# Designing a nanobody against a DUF3124 domain-containing protein

The target is a DUF3124 domain-containing protein from *Algoriphagus*; the sequence shown may be one domain of it.

Target sequence: MIGKMITSPQKAIIGVFLLFSLSACSKEGIQVELAEIKNNLVLFAVENHTDQDIYSIEFEITYYSTDKSLLKIDTVAYSKTTDVSGNIFPFVKVGEETTITYSMPQETSSASARVLEFKTE

Starting nanobody, numbered sequentially along the chain: QVQLVEYGGGSVQAGGYLRLSCVASGSTLFLNRMGWYRQAPGKERELVASITLLGRANYADSVKGRFTISRDNAKNTVYLQMNSLKPEDTAVYYCAAIRYSEEVESYWGQGTQVTVSS

Predicted complex (target, then binder):
Amino acid sequence: MIGKMITSPQKAIIGVFLLFSLSACSKEGIQVELAEIKNNLVLFAVENHTDQDIYSIEFEITYYSTDKSLLKIDTVAYSKTTDVSGNIFPFVKVGEETTITYSMPQETSSASARVLEFKTE
Amino acid sequence: QVQLVEYGGGSVQAGGYLRLSCVASGSTLFLNRMGWYRQAPGKERELVASITLLGRANYADSVKGRFTISRDNAKNTVYLQMNSLKPEDTAVYYCAAIRYSEEVESYWGQGTQVTVSS
């Protein structure tokens, strides 16, 4: 049973995202945690605790079945986005958080992610 | 695929207000950042405001204090409250959305006209 929403949906979402262990974090200052699994998608929250904006980053995503068997390993990379007006958006700014979403294999019950590499420029 | 449709454009006198909305449909789960751009005739499209899935908002300097972006994730809708409108706010306003997935996905609406007369 999920229980009753406590406050606003955004506060509840943030609270759920912050219930974690650091088992998936592989680089100093970048914290990655599984936030939600829904509709064959995994959502990871990524927190930038470094002192610089992150302009590119690479993750390894590992998927597990109910019995903790390894189902798959994916590697994914993201970089800054540049909009049609030339504004540059880093992947995640210093002191902020963002999310990534990825399609998961059938029968996935849990997943983890770790940072393989990132660049601050 | 994601489709974005803007609502709430129109004509208003300077000093007035409008509220735009943008409804996302299709595969909308976990859209990361949604926002508003605008383009006046003969000018480049510019960012007005954006808001992340977790509720962090950013604004262009030209609209800070006058415009407020908000998001209802349950309705897949983003809003732009535009107060104290000026003739220079006249433009086509476009909704945009991004998702960090297997690739960086970006989506655009068709736009809605906002006209502010003196």

Every structure, contact and change in affinity described here is a structural model's prediction: plausible, but not verified by experiment.

## 1. Phe30Asp + Leu54Asn + Glu102Asp

The first mutant changes three loops of the starting nanobody, which serves as the first template. In CDR1, Phe30 packs against the target's Glu36, Leu41, Leu43 and Thr101. In CDR2, Leu54 rests on Glu97 and Thr99. In CDR3, Glu102 packs on the target's Tyr102 and hydrogen-bonds to Ser103.

Predicted affinity decreases sharply, and the template stays as it was. The model finds no reliable placement for the new side chains. A likely contributor is Asp30, which would put a negative charge among leucines and close to Glu36.

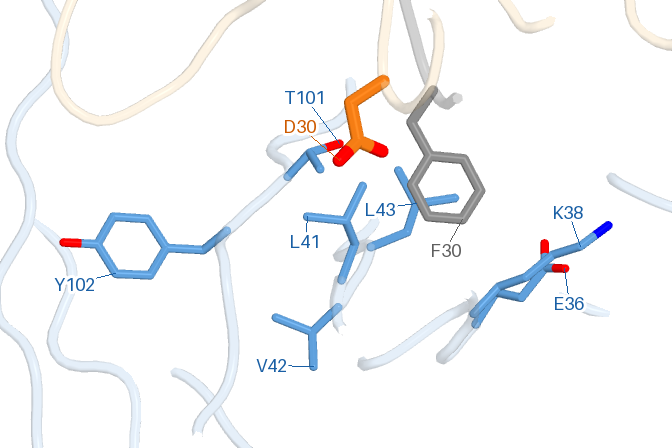
Phe30Asp laid onto the template's pose, with the old side chain in gray, the new one in orange and target residues, including Leu41, Leu43 and Thr101, in blue. In every panel, a dashed line is a polar contact in that particular model; the discussion ignores those that don't recur across predictions.

## 2. Arg33Phe

Arg33 sits in CDR1 and has no lasting contact with the target in the template. This mutation swaps its long, positively charged side chain for a greasy aromatic ring.

The result is a large drop in predicted affinity, so Arg33 is kept. Phe33 has no dependable modelled position, and the contacts don't explain the loss, since Arg33 was not visibly holding anything.

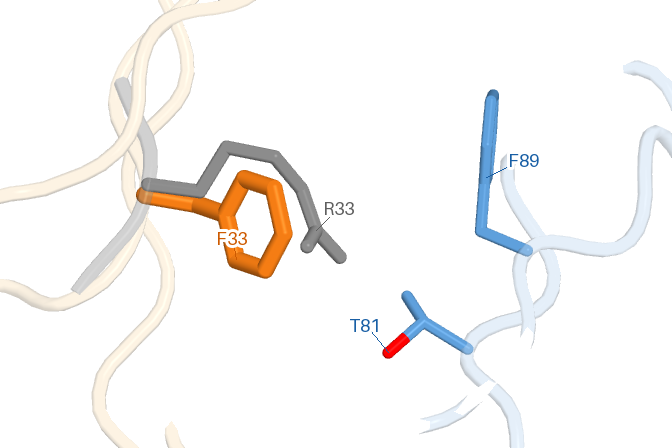
Close-up of Arg33Phe near the target's Thr81 and Phe89.

## 3. Arg33Trp

The same CDR1 position now receives tryptophan, which is larger than phenylalanine and carries a ring nitrogen that can hydrogen-bond. The template is still the starting nanobody, with Arg33 free of steady contacts.

Predicted affinity decreases again, though less severely than with Phe33, and the template is unchanged. Trp33 can't be placed with confidence either. Both aromatic mutants give up a positive charge, which may matter here, but the contacts don't show how.

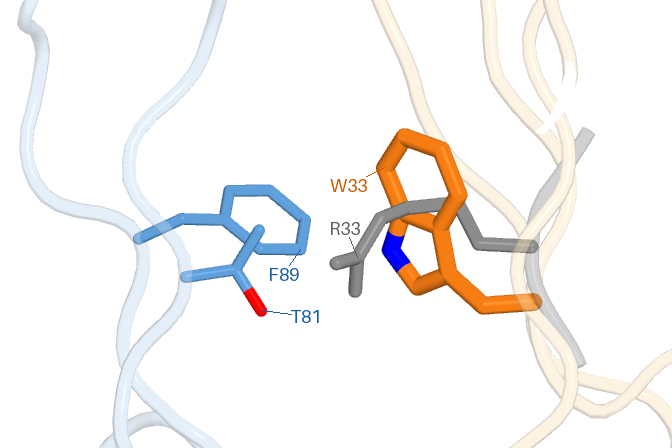
Close-up of Arg33Trp near the target's Thr81 and Phe89.

## 4. Leu29Ala + Arg33Lys + Glu102Gly

Two mutations fall in CDR1 and one in CDR3. Leu29 packs on the target's Lys38, Asn39 and Leu41, while Arg33 touches nothing steadily. Glu102 packs on the target's Tyr102 and hydrogen-bonds to Ser103.

Predicted affinity increases greatly, and this mutant becomes the new template. The whole pose shifts. Ala29 makes no steady contact, Lys33 hydrogen-bonds to the backbone of Phe91, and Gly102 uses its own backbone to hydrogen-bond to Tyr78. Asn32 gains contacts with Thr99 and Thr101 but gives up Thr98, and Phe30 loses its packing on Glu36 and Leu43. The smaller side chains at 29 and 102 may let the loops settle differently, but the three mutations arrive together, so none can claim the gain.

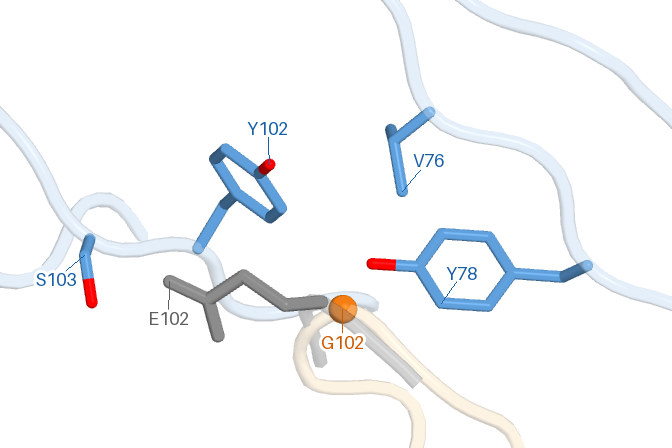
Close-up of Glu102Gly near the target's Val76, Tyr78, Tyr102 and Ser103.

## 5. Lys33Arg + Thr52Ser + Gly102Glu

Starting from the new template, this mutant restores the original residues at 33 and 102 and adds a CDR2 change. Lys33 hydrogen-bonds to the backbone of Phe91, Thr52 packs on Glu97 and Thr98, and the backbone of Gly102 hydrogen-bonds to Tyr78.

Predicted affinity decreases sharply, and none of the three is carried forward. The new contacts look attractive on paper: Arg33 keeps its bond to Phe91 and adds a salt bridge with Glu96, Ser52 hydrogen-bonds to Glu97, and Glu102 returns to the target's Tyr102 and Ser103. Elsewhere, Arg56 loses its salt bridge with Glu97, and Ile98 lets go of Thr81. One possible reason is that Glu102 adds a negative charge to a target surface already rich in acidic residues, but the mutant doesn't separate the three effects.

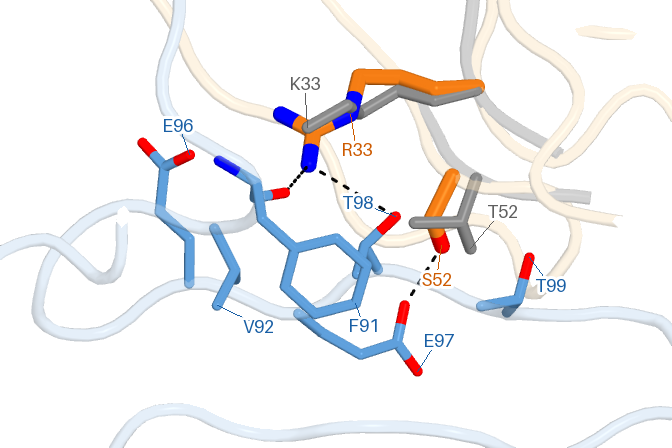
Close-up of Lys33Arg and Thr52Ser near the target's Phe91, Glu96, Glu97 and Thr98.

## 6. Asn32Thr + Leu53Gln + Arg56His

Asn32, in CDR1, is a hub: it hydrogen-bonds to Thr99 and Thr101 through its side chain and to Thr99 through its backbone, and it packs on Thr99 and Ile100. In CDR2, Leu53 packs on Leu43, and Arg56 forms a salt bridge with Glu97.

The prediction is a large loss of affinity, and the template stands. No trustworthy arrangement emerges for the new residues. Histidine carries at most a partial positive charge at neutral pH, so a weaker attraction to Glu97 may be part of the cost.

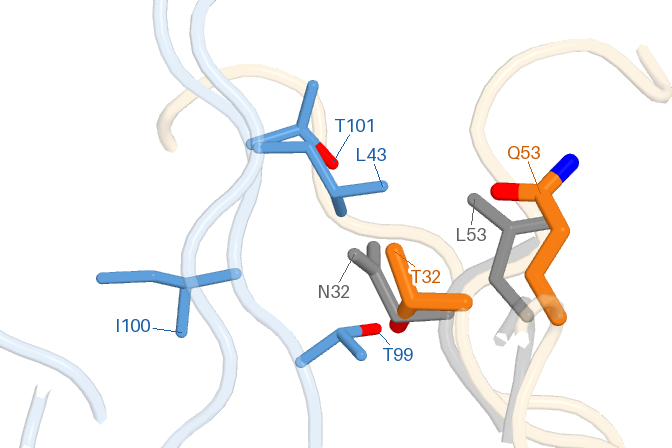
Asn32Thr and Leu53Gln laid onto the template's pose, near the target's Leu43, Thr99, Ile100 and Thr101.

## 7. Arg56Tyr + Asn58Ser + Ser106Phe

Arg56 again starts from its salt bridge with Glu97. Its CDR2 neighbor Asn58 packs on Glu96, and Ser106, late in CDR3, packs on Thr81.

Predicted affinity falls steeply, and all three mutations are dropped. Here the model does show the new contacts. Tyr56 hydrogen-bonds to the backbone of Gly95 and packs on Glu96 and Glu97, Ser58 hydrogen-bonds to Glu96, and Phe106 packs on Phe89. Meanwhile the framework residue Arg45 loses its salt bridge with Asp83. With two salt bridges to acidic residues gone, weaker charge pairing is a reasonable inference.

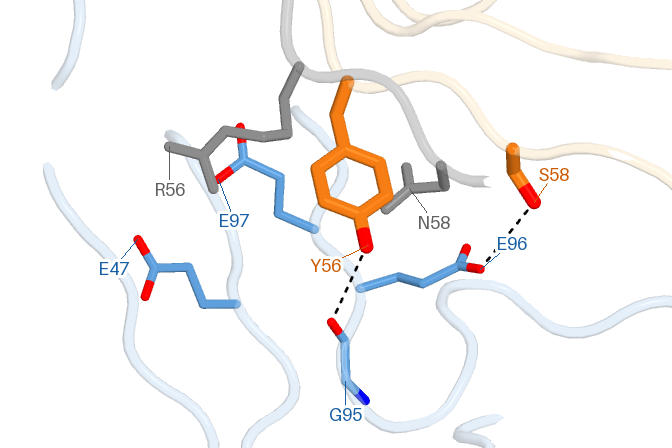
Close-up of Arg56Tyr and Asn58Ser near the target's Glu47, Gly95, Glu96 and Glu97.

## 8. Tyr100Lys + Gly102Phe + Glu103Phe

All three mutations are in CDR3. Tyr100 packs on Tyr78, Phe91 and Ile100, its side chain hydrogen-bonds to the backbone of Phe91, and its backbone pairs with that of Thr101. Gly102 hydrogen-bonds to Tyr78 through its backbone, while Glu103 only grazes Tyr78.

Predicted affinity drops by a wide margin, leaving the template in place. The model gives no clear view of the rebuilt loop. Lysine has no aromatic ring to lay against Tyr78 and Phe91, which probably hurts, although the two added phenylalanines may share the blame.

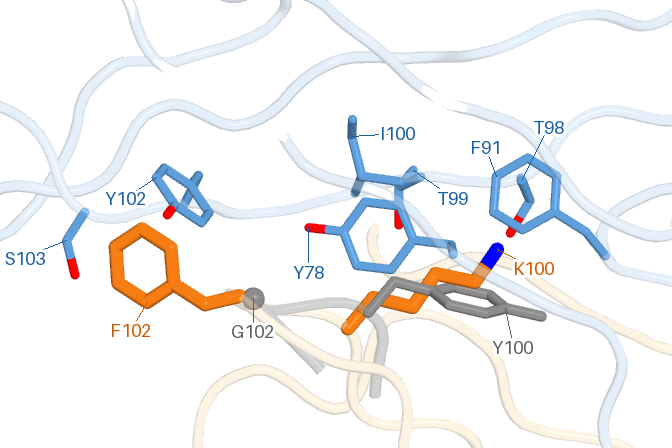
Tyr100Lys and Gly102Phe laid onto the template's pose, near the target's Tyr78, Phe91, Ile100 and Tyr102.

## 9. Arg56Thr + Ser101Asp + Glu103Lys

Arg56 holds its salt bridge with Glu97, Ser101 packs on Thr101, and Glu103 has its marginal contact with Tyr78. The mutations remove one positive charge in CDR2, then add a negative and a positive one in CDR3.

This mutant also suffers a large predicted loss, and the template is retained. The pose moves, and none of the three new residues keeps a steady contact with the target. Threonine is short and uncharged, so it cannot replace arginine's salt bridge, a likely part of the problem.

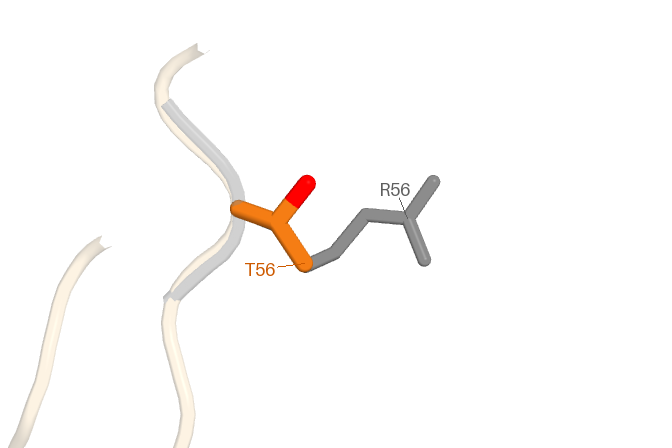
Close-up of Arg56Thr, where no target residue is close enough to be drawn.

## 10. Gly102Glu

This single mutation tests CDR3 position 102 alone. In the template, Gly102 has no side chain to offer, but its backbone hydrogen-bonds to Tyr78.

Predicted affinity decreases sharply, so glycine stays. Glu102 packs on the target's Tyr102, but the backbone bond to Tyr78 disappears, and neighboring Ser101 loses its packing on Thr101. With nothing else changed, the loss belongs to this mutation. The likely reason is that a larger, charged side chain disturbs the close backbone contact that glycine allows.

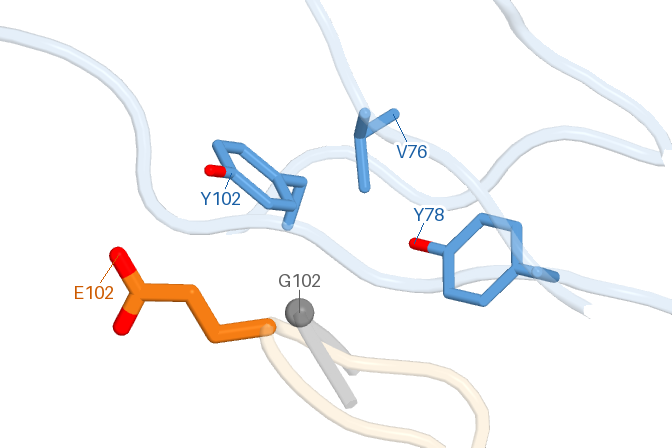
Close-up of Gly102Glu near the target's Val76, Tyr78 and Tyr102.

## 11. Thr52Ser

Another single mutation, this time in CDR2. Thr52 packs on Glu97 and Thr98; serine keeps the hydroxyl and drops a methyl group.

Predicted affinity increases clearly, and Ser52 joins the template. It packs on the same two residues and adds a hydrogen bond to Glu97. Nearby, Lys33 gains a salt bridge with Glu96 and packs on Thr98, while Arg56 loses its salt bridge with Glu97. The slimmer side chain may simply give this crowded, polar patch room to adjust.

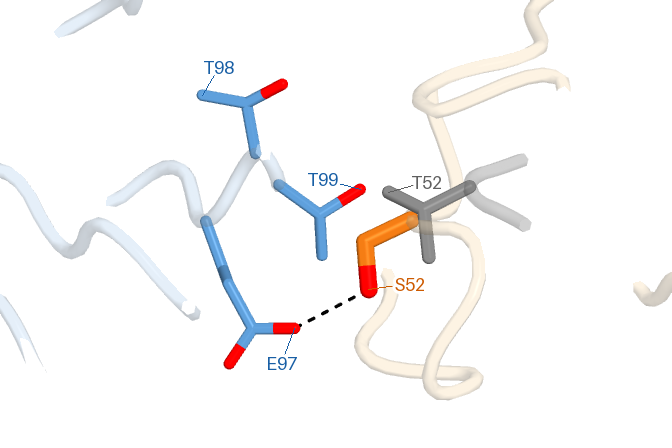
Close-up of Thr52Ser near the target's Glu97, Thr98 and Thr99.

## 12. Leu53Glu + Tyr100Pro + Gly102Leu

Leu53 packs on Leu43 from CDR2. In CDR3, Tyr100 keeps its packing on Tyr78, Phe91 and Ile100 along with its hydrogen bonds, and Gly102 keeps its backbone bond to Tyr78.

The predicted affinity decreases heavily, and the template is untouched. The modelled interface is too uncertain to read. Proline lacks tyrosine's aromatic ring and hydroxyl, so much of what Tyr100 does would be expected to vanish, but the other two mutations may cost affinity as well.

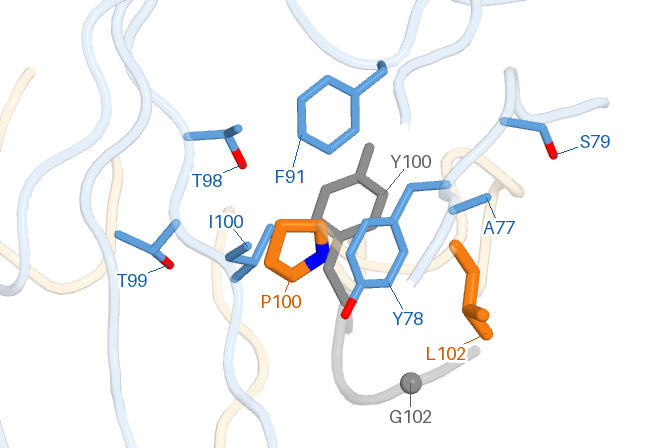
Tyr100Pro and Gly102Leu laid onto the template's pose, near the target's Tyr78, Phe91, Thr99 and Ile100.

## 13. Ser50Asp + Ser52Ala + Tyr100Arg

Ser50 hydrogen-bonds to Glu96 and Ser52 to Glu97, both from CDR2. Tyr100 is the same CDR3 anchor on Tyr78, Phe91 and Ile100.

Predicted affinity plunges, and nothing is carried forward. The model cannot say with confidence where the new residues go. Asp50 would bring a negative charge toward Glu96, and that repulsion is a plausible part of the loss.

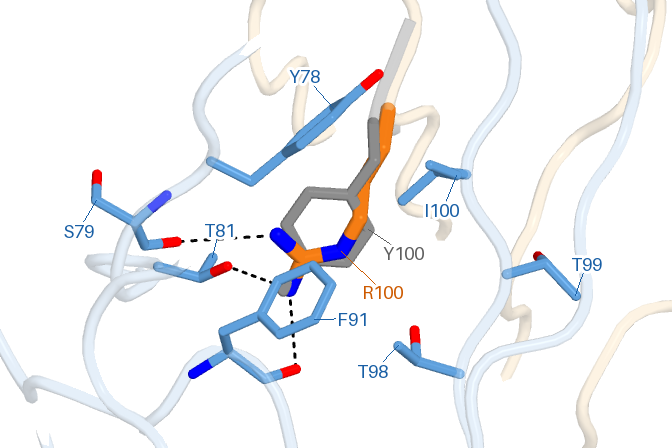
Close-up of Tyr100Arg near the target's Tyr78, Phe91, Thr98 and Ile100.

## 14. Ala29Phe + Lys33Arg + Gly102Ala

Ala29 has no steady contact. Lys33 now hydrogen-bonds to the backbone of Phe91, forms a salt bridge with Glu96 and packs on Thr98. Gly102 hydrogen-bonds to Tyr78 through its backbone.

Once more the predicted decrease is large, and the template holds. The new contacts remain unresolved. Arg33 keeps the positive charge, so charge alone doesn't account for the result; added bulk at 29 and 102 may contribute.

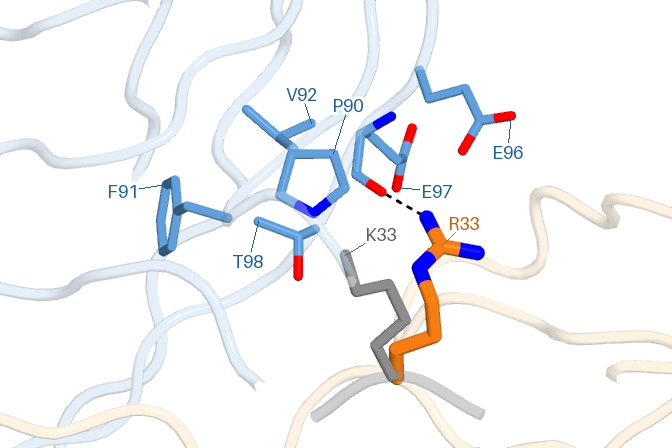
Close-up of Lys33Arg near the target's Phe91, Glu96, Glu97 and Thr98.

## 15. Leu53Met + Leu54Tyr + Tyr100Phe

These are gentler swaps, mostly greasy for greasy. Leu53 packs on Leu43, Leu54 nestles against Ala35, Leu43, Ala45 and Thr99, and Tyr100 packs and hydrogen-bonds as before.

Predicted affinity nonetheless decreases sharply, and the template survives. The model commits to no clear set of contacts. Phenylalanine keeps the ring but lacks the hydroxyl, so it cannot make the side-chain hydrogen bond to the backbone of Phe91, which may be one source of the loss.

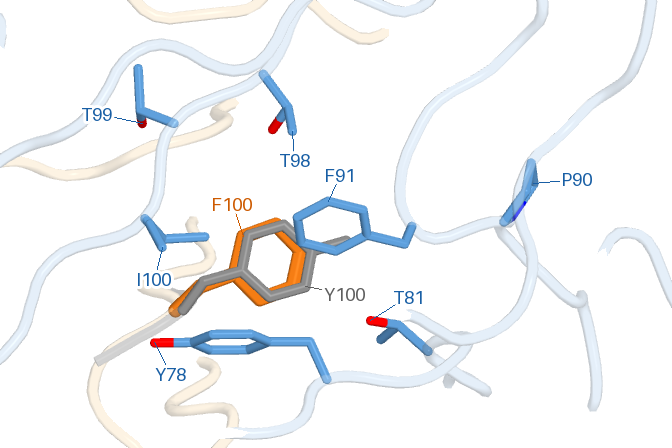
Close-up of Tyr100Phe near the target's Tyr78, Phe91, Thr99 and Ile100.

## 16. Lys33His + Arg56His + Ser106His

Lys33 has its salt bridge with Glu96, and Arg56 now has one with Glu47 while packing on Glu97. Ser106 packs on Thr81.

The outcome is another severe drop in predicted affinity, with no change to the template. The histidines have no well-defined places in the model. Replacing two full positive charges with two partial ones probably weakens the pull toward the target's glutamates.

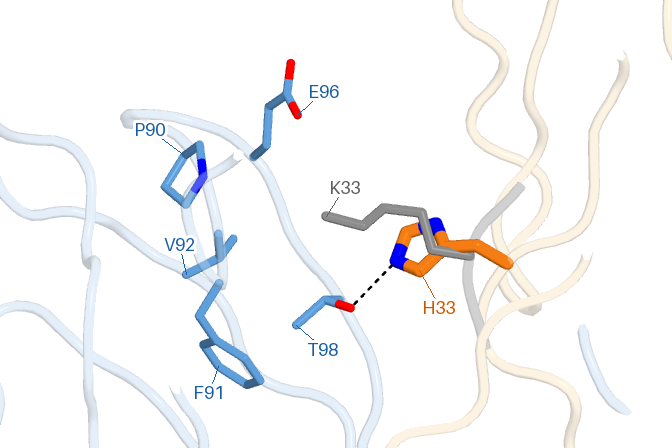
Close-up of Lys33His near the target's Phe91, Val92, Glu96 and Thr98.

## 17. Leu53Thr + Asn58Arg + Gly102Glu

Leu53 packs on Leu43, Asn58 packs on Glu96, and Gly102 makes its backbone bond to Tyr78. The mutant shortens the first, gives the second a positive charge and gives the third a negative one.

Predicted affinity decreases sharply, so the template remains. No contacts can be assigned with confidence. Gly102Glu was costly by itself in the earlier template, so it may well weigh here; whether Arg58 helps or harms is hidden.

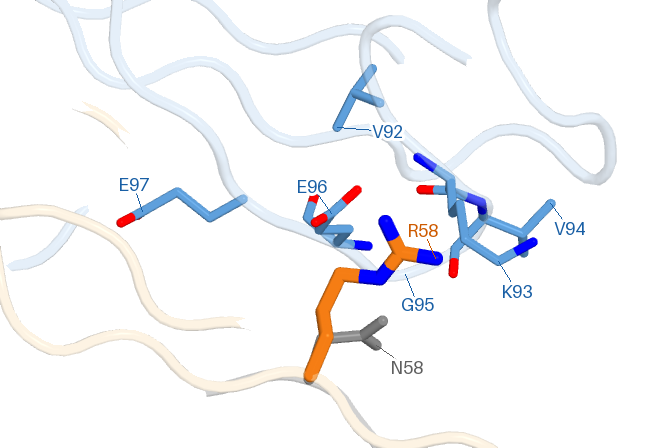
Asn58Arg laid onto the template's pose, near the target's Val94, Gly95, Glu96 and Glu97.

The overall best is therefore the mutant from trial 11, which carries Leu29Ala, Arg33Lys, Thr52Ser and Glu102Gly. Its predicted affinity is far above that of the starting nanobody.

Final sequence: QVQLVEYGGGSVQAGGYLRLSCVASGSTAFLNKMGWYRQAPGKERELVASISLLGRANYADSVKGRFTISRDNAKNTVYLQMNSLKPEDTAVYYCAAIRYSGEVESYWGQGTQVTVSS

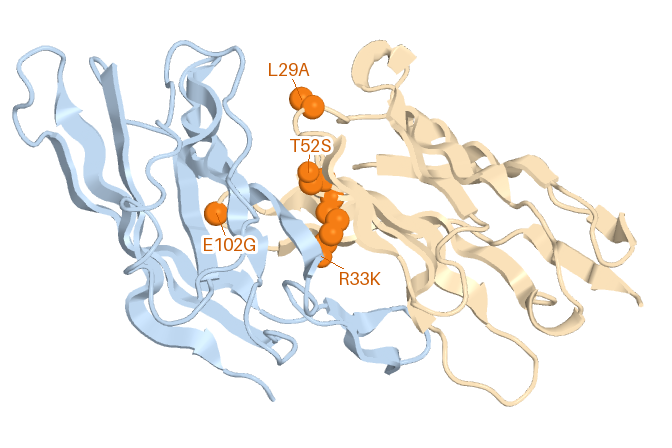
The whole final complex, with the target in pale blue, the binder in pale orange and the side chains that differ from the start as orange spheres.

## What this target wants from a binder

The predictions favor a small residue at binder position 102. Glycine is the best supported: glutamate costs a great deal even alone, and alanine, leucine and phenylalanine appear only in losing combinations. Position 52 favors serine, whose gain over threonine is also isolated.

Tyr100 looks like the CDR3 anchor, with a ring for Tyr78 and Phe91 and a hydroxyl for the backbone of Phe91. Lysine, proline, arginine and phenylalanine all accompany large losses there, though never alone.

The target's Glu47, Glu96 and Glu97 favor positive or hydrogen-bonding partners. Keep Lys33 and Arg56, and be wary of acidic residues nearby. Aromatics at 33 lower predicted affinity even singly, but arginine there remains unsettled because it was tried only alongside other changes.

Leu53 and Leu54 suit the greasy patch around Leu43, and Phe30 suits Leu41; polar or charged replacements appear only in losing mutants. Asn32 is worth keeping for its bonds to Thr99 and Thr101. For most of these positions the evidence comes from combined mutations, so single changes would be the most informative next test.